# Fitting a minibinder to a FAS1-like dehydratase domain

This site asks a binder to combine two kinds of chemistry: satisfying the backbone hydrogen bonds of an exposed strand, and covering nonpolar side chains that lie among charged ones. The target is a FAS1-like dehydratase domain-containing protein from Pseudomonadota, and the binder has 73 residues, with three helices and one strand.

Target sequence: MKMSMQGHVYPPYRLTPDRMRAREFMAALGIDVEPAMPPPTYLVFLRGETLGVNLFADLDIPREKALHGGQRYEWFAPVTFDDAFDVTVTVDKMVEKTGKRGMVWFADVTFDYRFAGTDRLAVREVTRLVKQS

Starting binder sequence: SRKLRLAKKEFKRQIKSFEKATKLVEEEGKANVTAEFQGEDEENIDELPEEELELFNAVGNLSPEEMEEAMKQ

Modelled complex:
């Protein structure tokens, strides 16, 4: 894992969650629920790759070595599919450790979702990316 | 494929783990709600059963293109 990325802040990108895309995502998982707001796990697929936020490539995590180490969400305000967001992505914490199966690397990546065109924080997500040997 | 099936299983587990918190935000309009999906020893990956390790790998190994294709079904 590219440990020099600790502290990196990506340029913000605009996110407009799509109700139909979220519905398709839930249906693909066999969940028959009409979401009233963007589901947390669905937000994982909403990315700024075309705006330079390609975390696996940027952190040097081959997908075959990647593990999903968890997610933490904090809602500071209600959100709906009528909301749009300006998202700032920060690589906050990186840890390297020796595990029983070799070296393991962790990266805590923070996604700050602000209501579009404002400085009002709506959602904070911390996603842990894991690279195994 | 097996990879896609395992990844869907893990994503479903993740959604269910957030269900209580999303109901508080969605139905009650609450702010300052937190929710977390992680194993008991998230930072101690050596203690995870091999079955859970495989599930976490399936999610990480699923490319965006593979998931997008699956969503078209």
């Amino acid at each position: 894992m590219k440990m020099s990325m600790q502290g990196h802040v990506y340029p913000p990108y605009r996110l407009t969650p799509d109700r139909m895309r979220a519905r398709e995502f839930m249906a693909a998982l066999g969940i028959d629920v009409e979401p009233a707001m963007p589901p947390p796990t669905y937000l994982v697929f909403l990315r700024g790759e075309t705006l330079g936020v390609n975390l696996f490539a940027d952190l040097d995590i081959p997908r075959e070595k990647a593990l999903h180490g968890g997610q933490r969400y904090e809602w500071f305000a209600p959100v709906t599919f009528d909301d749009a967001f300006d998202v700032t992505v920060t690589v906050d914490k990186m840890v390297e450790k020796t595990g029983k199966r070799g070296m393991v690397w962790f990266a805590d990546v923070t996604f700050d979702y602000r209501f579009a065109g404002t400085d009002r924080l709506a959602v904070r997500e911390v996603t842990r990316l894991v690279k195994q040997s | 494929s097996r990879k896609l099936r395992l990844a869907k299983k893990e994503f479903k587990r993740q959604i269910k783990s957030f269900e209580k918190a999303t109901k508080l935000v969605e139905e009650e309009g609450k702010a300052n709600v937190t929710a977390e999906f992680q194993g008991e020893d998230e930072e101690n990956i050596d203690e995870l059963p091999e079955e859970e390790l495989e599930l976490f790998n399936a999610v990480g190994n699923l490319s965006p293109e593979e998931m997008e294709e699956a969503m078209k079904q």

Every structure and binding outcome here is computed, and nothing has been measured. Each design mutates the running best binder and is compared with it.

## Helix 1, the strand and the adjoining loop

E26W replaces a helix 1 glutamate that rests against target Ala36 and Met37. Introducing it is predicted to leave binding about the same. Tryptophan meets the same residues, so its bulk seems to add little, and the starting design remains the running best.

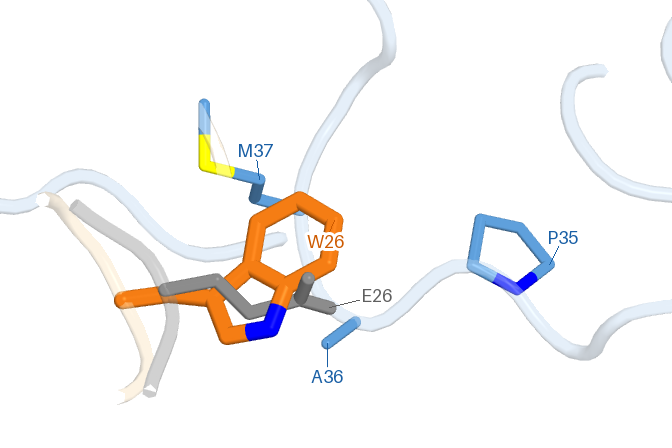
E26W beside target Pro35, Ala36 and Met37, with the old side chain gray, the new one orange and target residues blue. Only one of the repeated predictions is pictured each time, with dashes for its possible hydrogen bonds; a bond that most other predictions lack is treated as absent in the text.

D41T changes a loop aspartate that has no lasting target contact. When you put it into the binder, predicted affinity rises sharply. Threonine lies against target Arg128, and binder Glu40 gains a salt bridge to target Arg101, suggesting a better seated loop. D41T is carried forward.

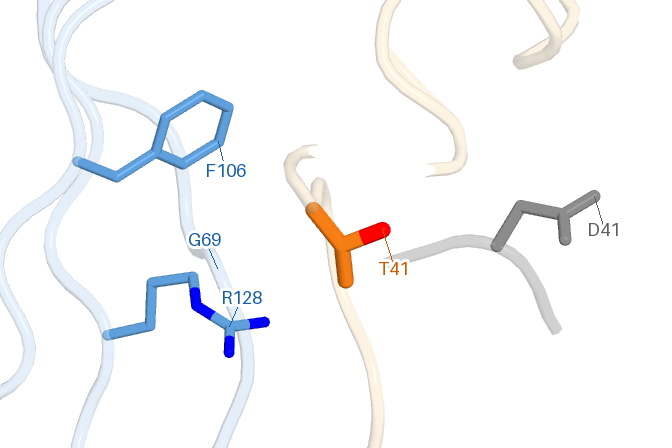
D41T near target Gly69, Phe106 and Arg128, with the old binder laid onto the new pose.

N32Y alters a strand residue whose backbone pairs with target Trp75. Here, modelled binding gets much worse. The pairing survives, but helix 1 contacts rearrange, with binder Ile15 leaving target Ile31 and Thr41. The local contacts do not explain the loss, and Asn32 stays.

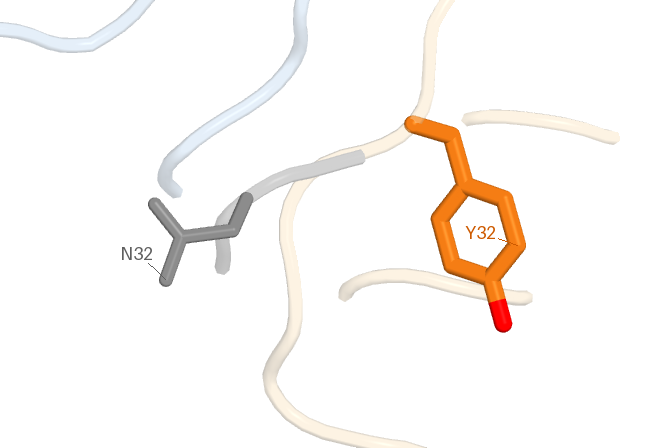
N32Y, with the old binder laid onto the new pose and no target residue close enough to draw.

A21G removes a helix 1 methyl group that touches target Trp75. The computed call is far worse. Glycine makes no lasting contact, and binder Phe18 loses target Tyr73. Lost packing and glycine's tendency to loosen helices may both contribute, so Ala21 stays.

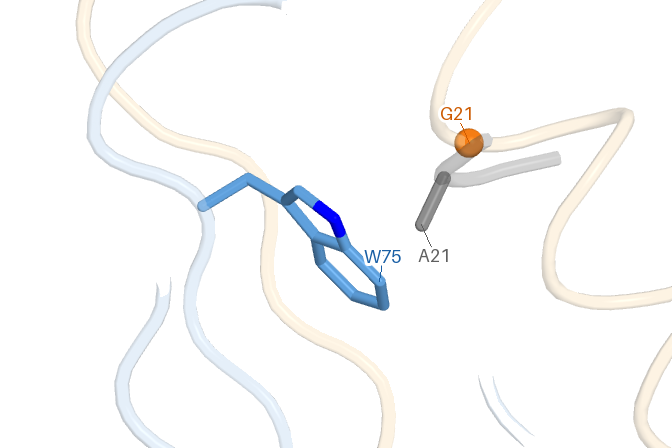
A21G beside target Trp75.

E40V replaces the loop glutamate that bridges to target Arg101, touches Phe106 and Val130, and pairs with the His68 backbone. With it, the modelled complex seems more tightly bound. Valine keeps the pairing and settles against target Leu67 and Val130. This spot apparently suits a nonpolar group even at the cost of a salt bridge, and E40V is kept.

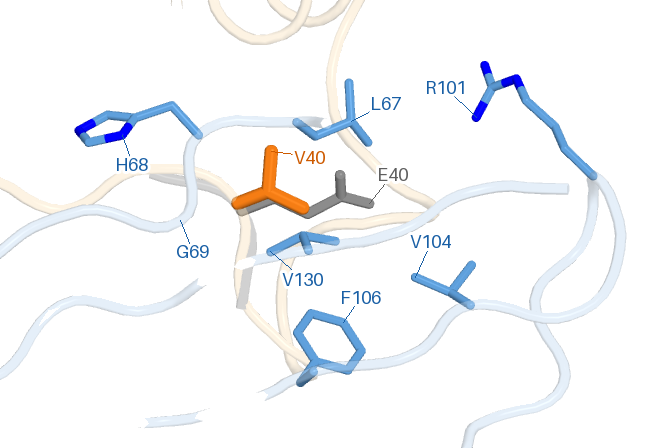
E40V among target Leu67, His68, Arg101, Phe106 and Val130.

## Helix 3 and positions across the interface

D46L, L48S and M71L come together. In the binder's loop, Asp46 touches target Gly99 and hydrogen-bonds to the Lys100 backbone, while Leu48 grazes target Arg101. Met71, in helix 3, covers target Arg21, Glu24 and Phe25. The predicted effect is a large impairment.

Leu46 keeps the same neighbours, Ser48 has no lasting contact, and Leu71 meets target Phe25 and Ala28. Helix 1 also loses hydrogen bonds to the target. No single mutation can be blamed, and none is kept.

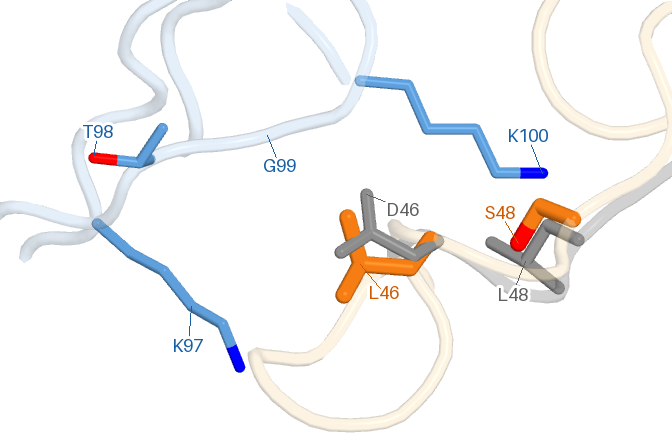
D46L and L48S near target Lys97, Thr98, Gly99 and Lys100.

Q14M and M71F change that same methionine and a helix 1 glutamine that touches target Thr41 and hydrogen-bonds to His68. Introducing both is expected to leave binding intact. Met14 retains those neighbours without the bond, while Phe71 reaches target Phe25, Ala28, Leu29 and Phe45. Gains and losses may cancel, and the running best stands.

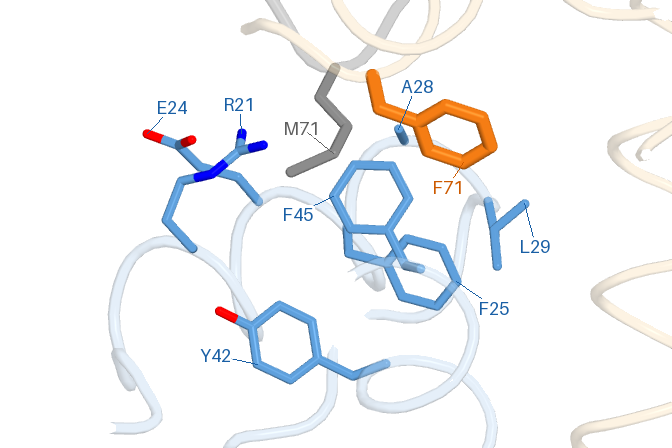
M71F among target residues including Phe25, Ala28, Leu29 and Phe45.

E10L and A70L alter positions in helices 1 and 3 that lack steady target contacts. When you put them in, predicted affinity rises. Leu10 lies against target His68, Leu70 brushes target Ala28, and binder Gln14 gains a hydrogen bond to target Gln71. Added nonpolar coverage may help, though neither mutation is tested alone. Both are carried forward.

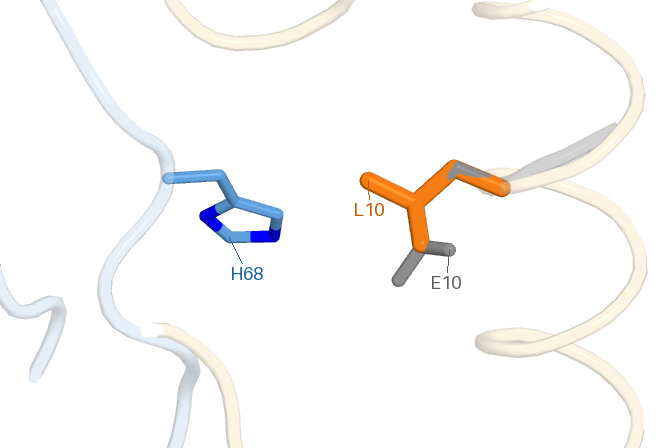
E10L beside target His68.

F37L and M71H are paired. The binder's Phe37 touches target His68 and pairs with the Gln71 backbone, while its Met71 still covers target Arg21, Glu24 and Phe25. For this pair, modelled binding gets worse. Leu37 keeps the pairing but loses target His68, and His71 adds target Tyr42. Either the lost ring or the more polar histidine could be responsible, and neither mutation is kept.

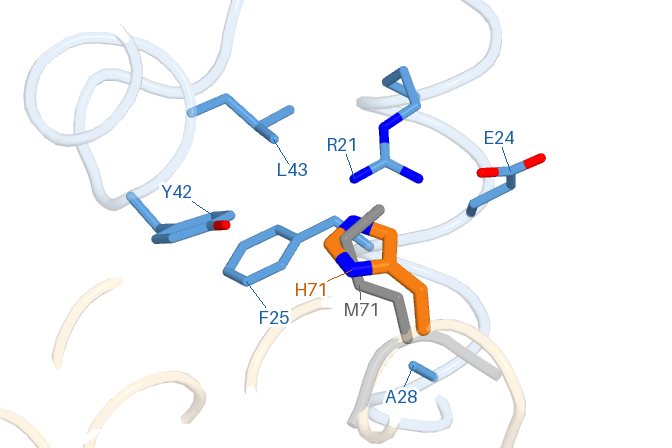
M71H near target Arg21, Glu24, Phe25 and Tyr42.

## Nonpolar contacts from the loop and helices

I45A shortens a loop isoleucine lying against target Lys97, Val104 and Phe106. The computed call is no real difference. Alanine only skims target Arg101 and Phe106, but a new salt bridge from binder Glu42 to target Lys93 may compensate. The running best keeps Ile45.

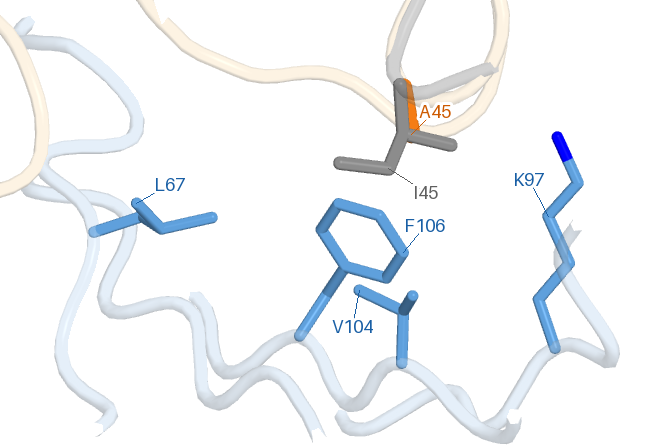
I45A near target Leu67, Lys97, Val104 and Phe106.

V25L enlarges a helix 1 valine that touches target Met37 and Trp75. With it, the modelled complex seems just as tightly bound. Leucine has the same partners, which valine probably covers well enough, and the mutation is not adopted.

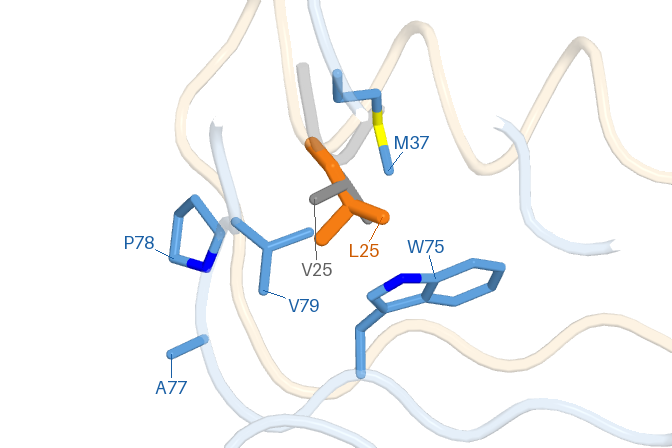
V25L near target Met37, Trp75 and Pro78.

Q14M, T22I and I45V change three binder residues. Gln14 hydrogen-bonds to target His68 and Gln71, Thr22 touches target Met37, Pro40 and Trp75, and Ile45 sits as before. The prediction is a probable wash. Met14 contacts target Thr41, His68 and Gln71, Ile22 loses target Trp75, and Val45 keeps isoleucine's partners. Packing may substitute for the hydrogen bonds, and the running best is unchanged.

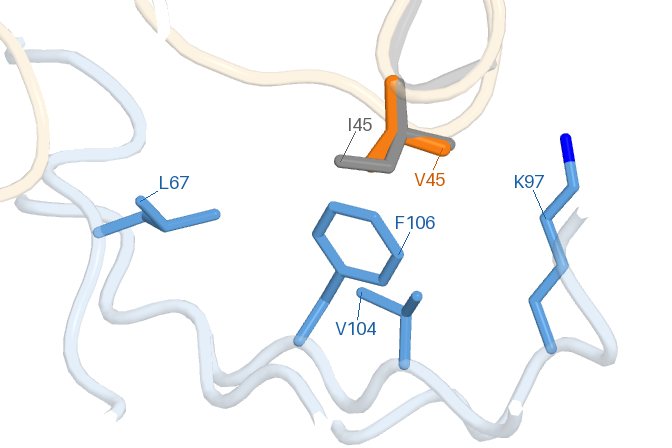
I45V near target Leu67, Lys97, Val104 and Phe106.

M67L replaces a helix 3 methionine set against target Phe25 and Phe45. Introducing it is predicted to leave binding intact. Leucine reaches both rings, apparently an equivalent fit, and Met67 stays.

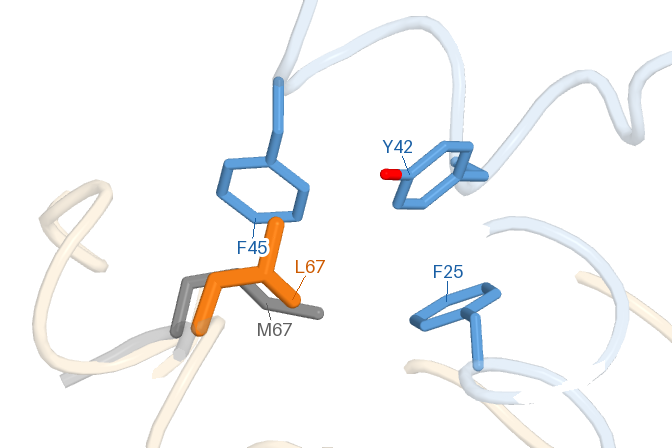
M67L near target Phe25, Tyr42 and Phe45.

## Helix 2 and the flanking helices

K8I, N57R and N61S each replace a binder residue that hydrogen-bonds to the target's backbone. Lys8, in helix 1, bonds to Ala28 and touches Leu29. In helix 2, Asn57 bonds to target Glu64 and Ala66, while Asn61 bonds to target Glu64 and touches Arg63. When you put all three in, predicted affinity rises.

Ile8 rests on target Leu29, Arg57 lies against target Leu67, and Ser61 grazes target Arg63 and Ala66. The lost bonds may have been worth little, since water competes for such groups. All three mutations are kept, with the credit unresolved.

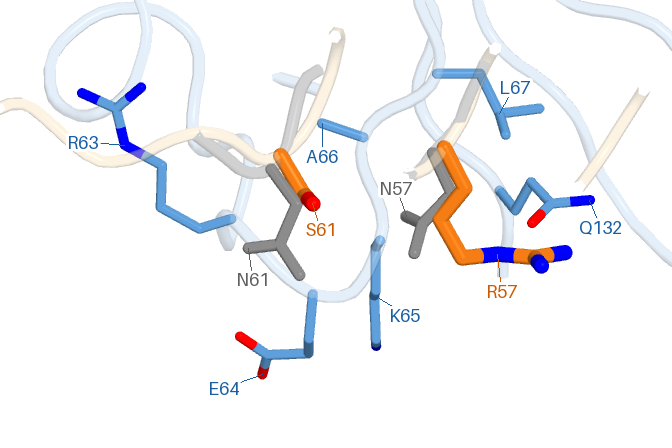
N57R and N61S near target Arg63, Glu64, Ala66 and Leu67.

V25W, K30I and G60V are combined. Binder Val25 touches target Met37 and Trp75, the loop's Lys30 skims target Pro78, and Gly60 in helix 2 lightly meets target Phe56, Ala66, Leu67 and His68. For this set, modelled binding gets worse. Trp25 adds target Pro78 and Val79, Ile30 has no lasting contact, and Val60 presses on glycine's former neighbours. Crowding is plausible, though its source is uncertain, and the set is dropped.

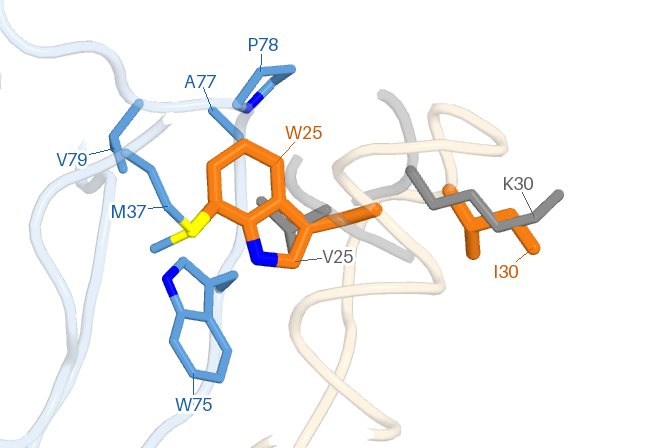
V25W and K30I near target Met37, Trp75, Pro78 and Val79.

G60N changes that lightly touching glycine alone. The computed call is worse. Asparagine presses against the same target residues and hydrogen-bonds to the Leu67 backbone. As with valine, more contact accompanies a poorer result, suggesting little room for a side chain. Gly60 stays.

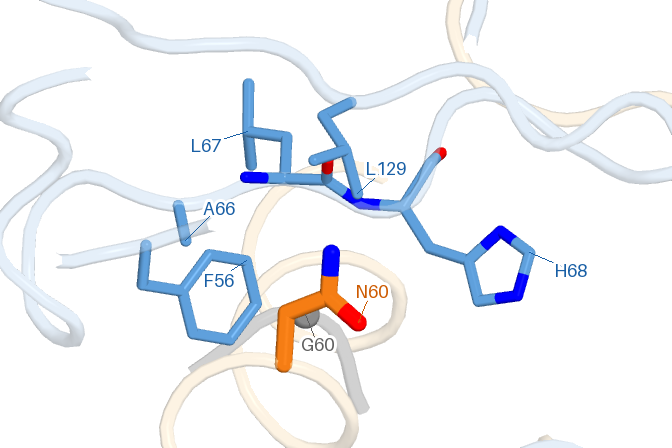
G60N among target Phe56, Ala66, Leu67 and His68.

R57Q replaces the helix 2 arginine lying against target Leu67. With it, the modelled complex seems about as tightly bound. Glutamine keeps that contact and bonds to the target's Glu64 backbone, so the positive charge appears dispensable. The running best retains Arg57.

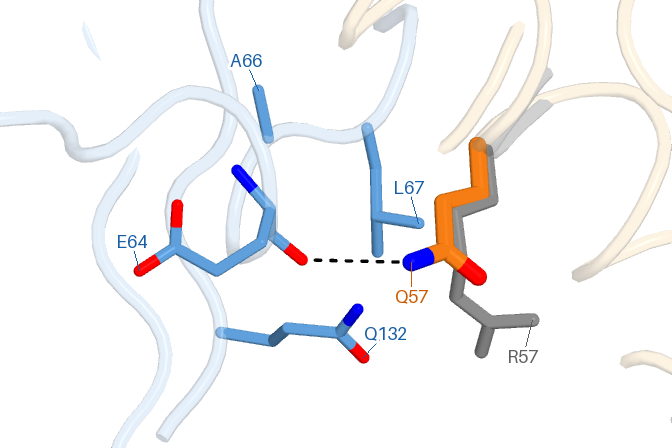
R57Q near target Glu64, Ala66, Leu67 and Gln132.

M67Q puts a polar group where methionine meets target Phe25 and Phe45. The prediction is a probable wash. Glutamine holds only Phe45, suggesting that full nonpolar coverage is optional here, and the mutation is not carried forward.

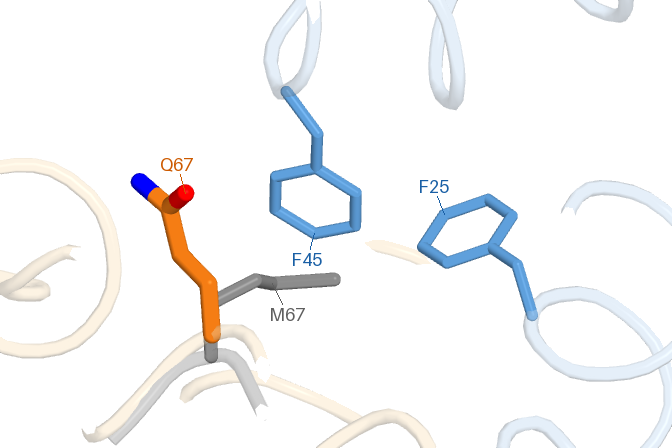
M67Q beside target Phe25 and Phe45.

F18L, F56H and S63T span helix 1, helix 2 and the following loop. Binder Phe18 touches target Pro40, Gln71 and Tyr73, binder Phe56 contacts target His68 and pairs with its backbone, and binder Ser63 grazes target Arg63. Introducing all three is expected to leave binding about the same.

Leu18 loses target Gln71, His56 preserves both interactions, and Thr63 sits more firmly against target Arg63. Largely conserved contacts probably explain the tie, and the running best stands.

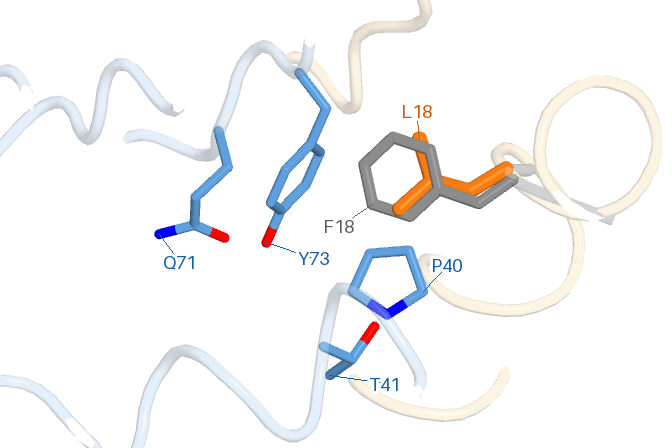
F18L near target Pro40, Thr41, Gln71 and Tyr73.

## The whole interface

The best design overall carries K8I, E10L, E40V, D41T, N57R, N61S and A70L. It is predicted to bind far better than the start, with a confidently modelled interface.

Final binder sequence: SRKLRLAIKLFKRQIKSFEKATKLVEEEGKANVTAEFQGVTEENIDELPEEELELFRAVGSLSPEEMEELMKQ

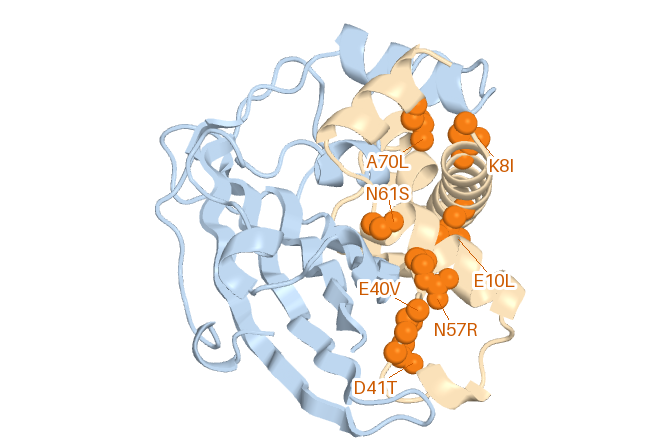
The final complex, with the target pale blue, the binder pale orange and side chains that differ from the start as orange spheres.

The predictions favor a binder whose strand, residues 32 to 37, pairs with target Gln71, Tyr73 and Trp75, while its Phe11, Ile15 and Phe18 supply nonpolar packing from helix 1. The clearest preferences lie in the binder's loop: valine over glutamate at 40, facing target Leu67 and Val130, and threonine over aspartate at 41. Leucines at 10 and 70, and the trio of Ile8, Arg57 and Ser61, are supported only as groups.

Binder positions 26, 45, 57 and 67 tolerate the alternatives tried, and position 25 accepts leucine. The predictions favor keeping Ala21, Asn32 and Gly60, and avoiding glycine at 21, tyrosine at 32 and added bulk at 60, even when that bulk brings new contacts.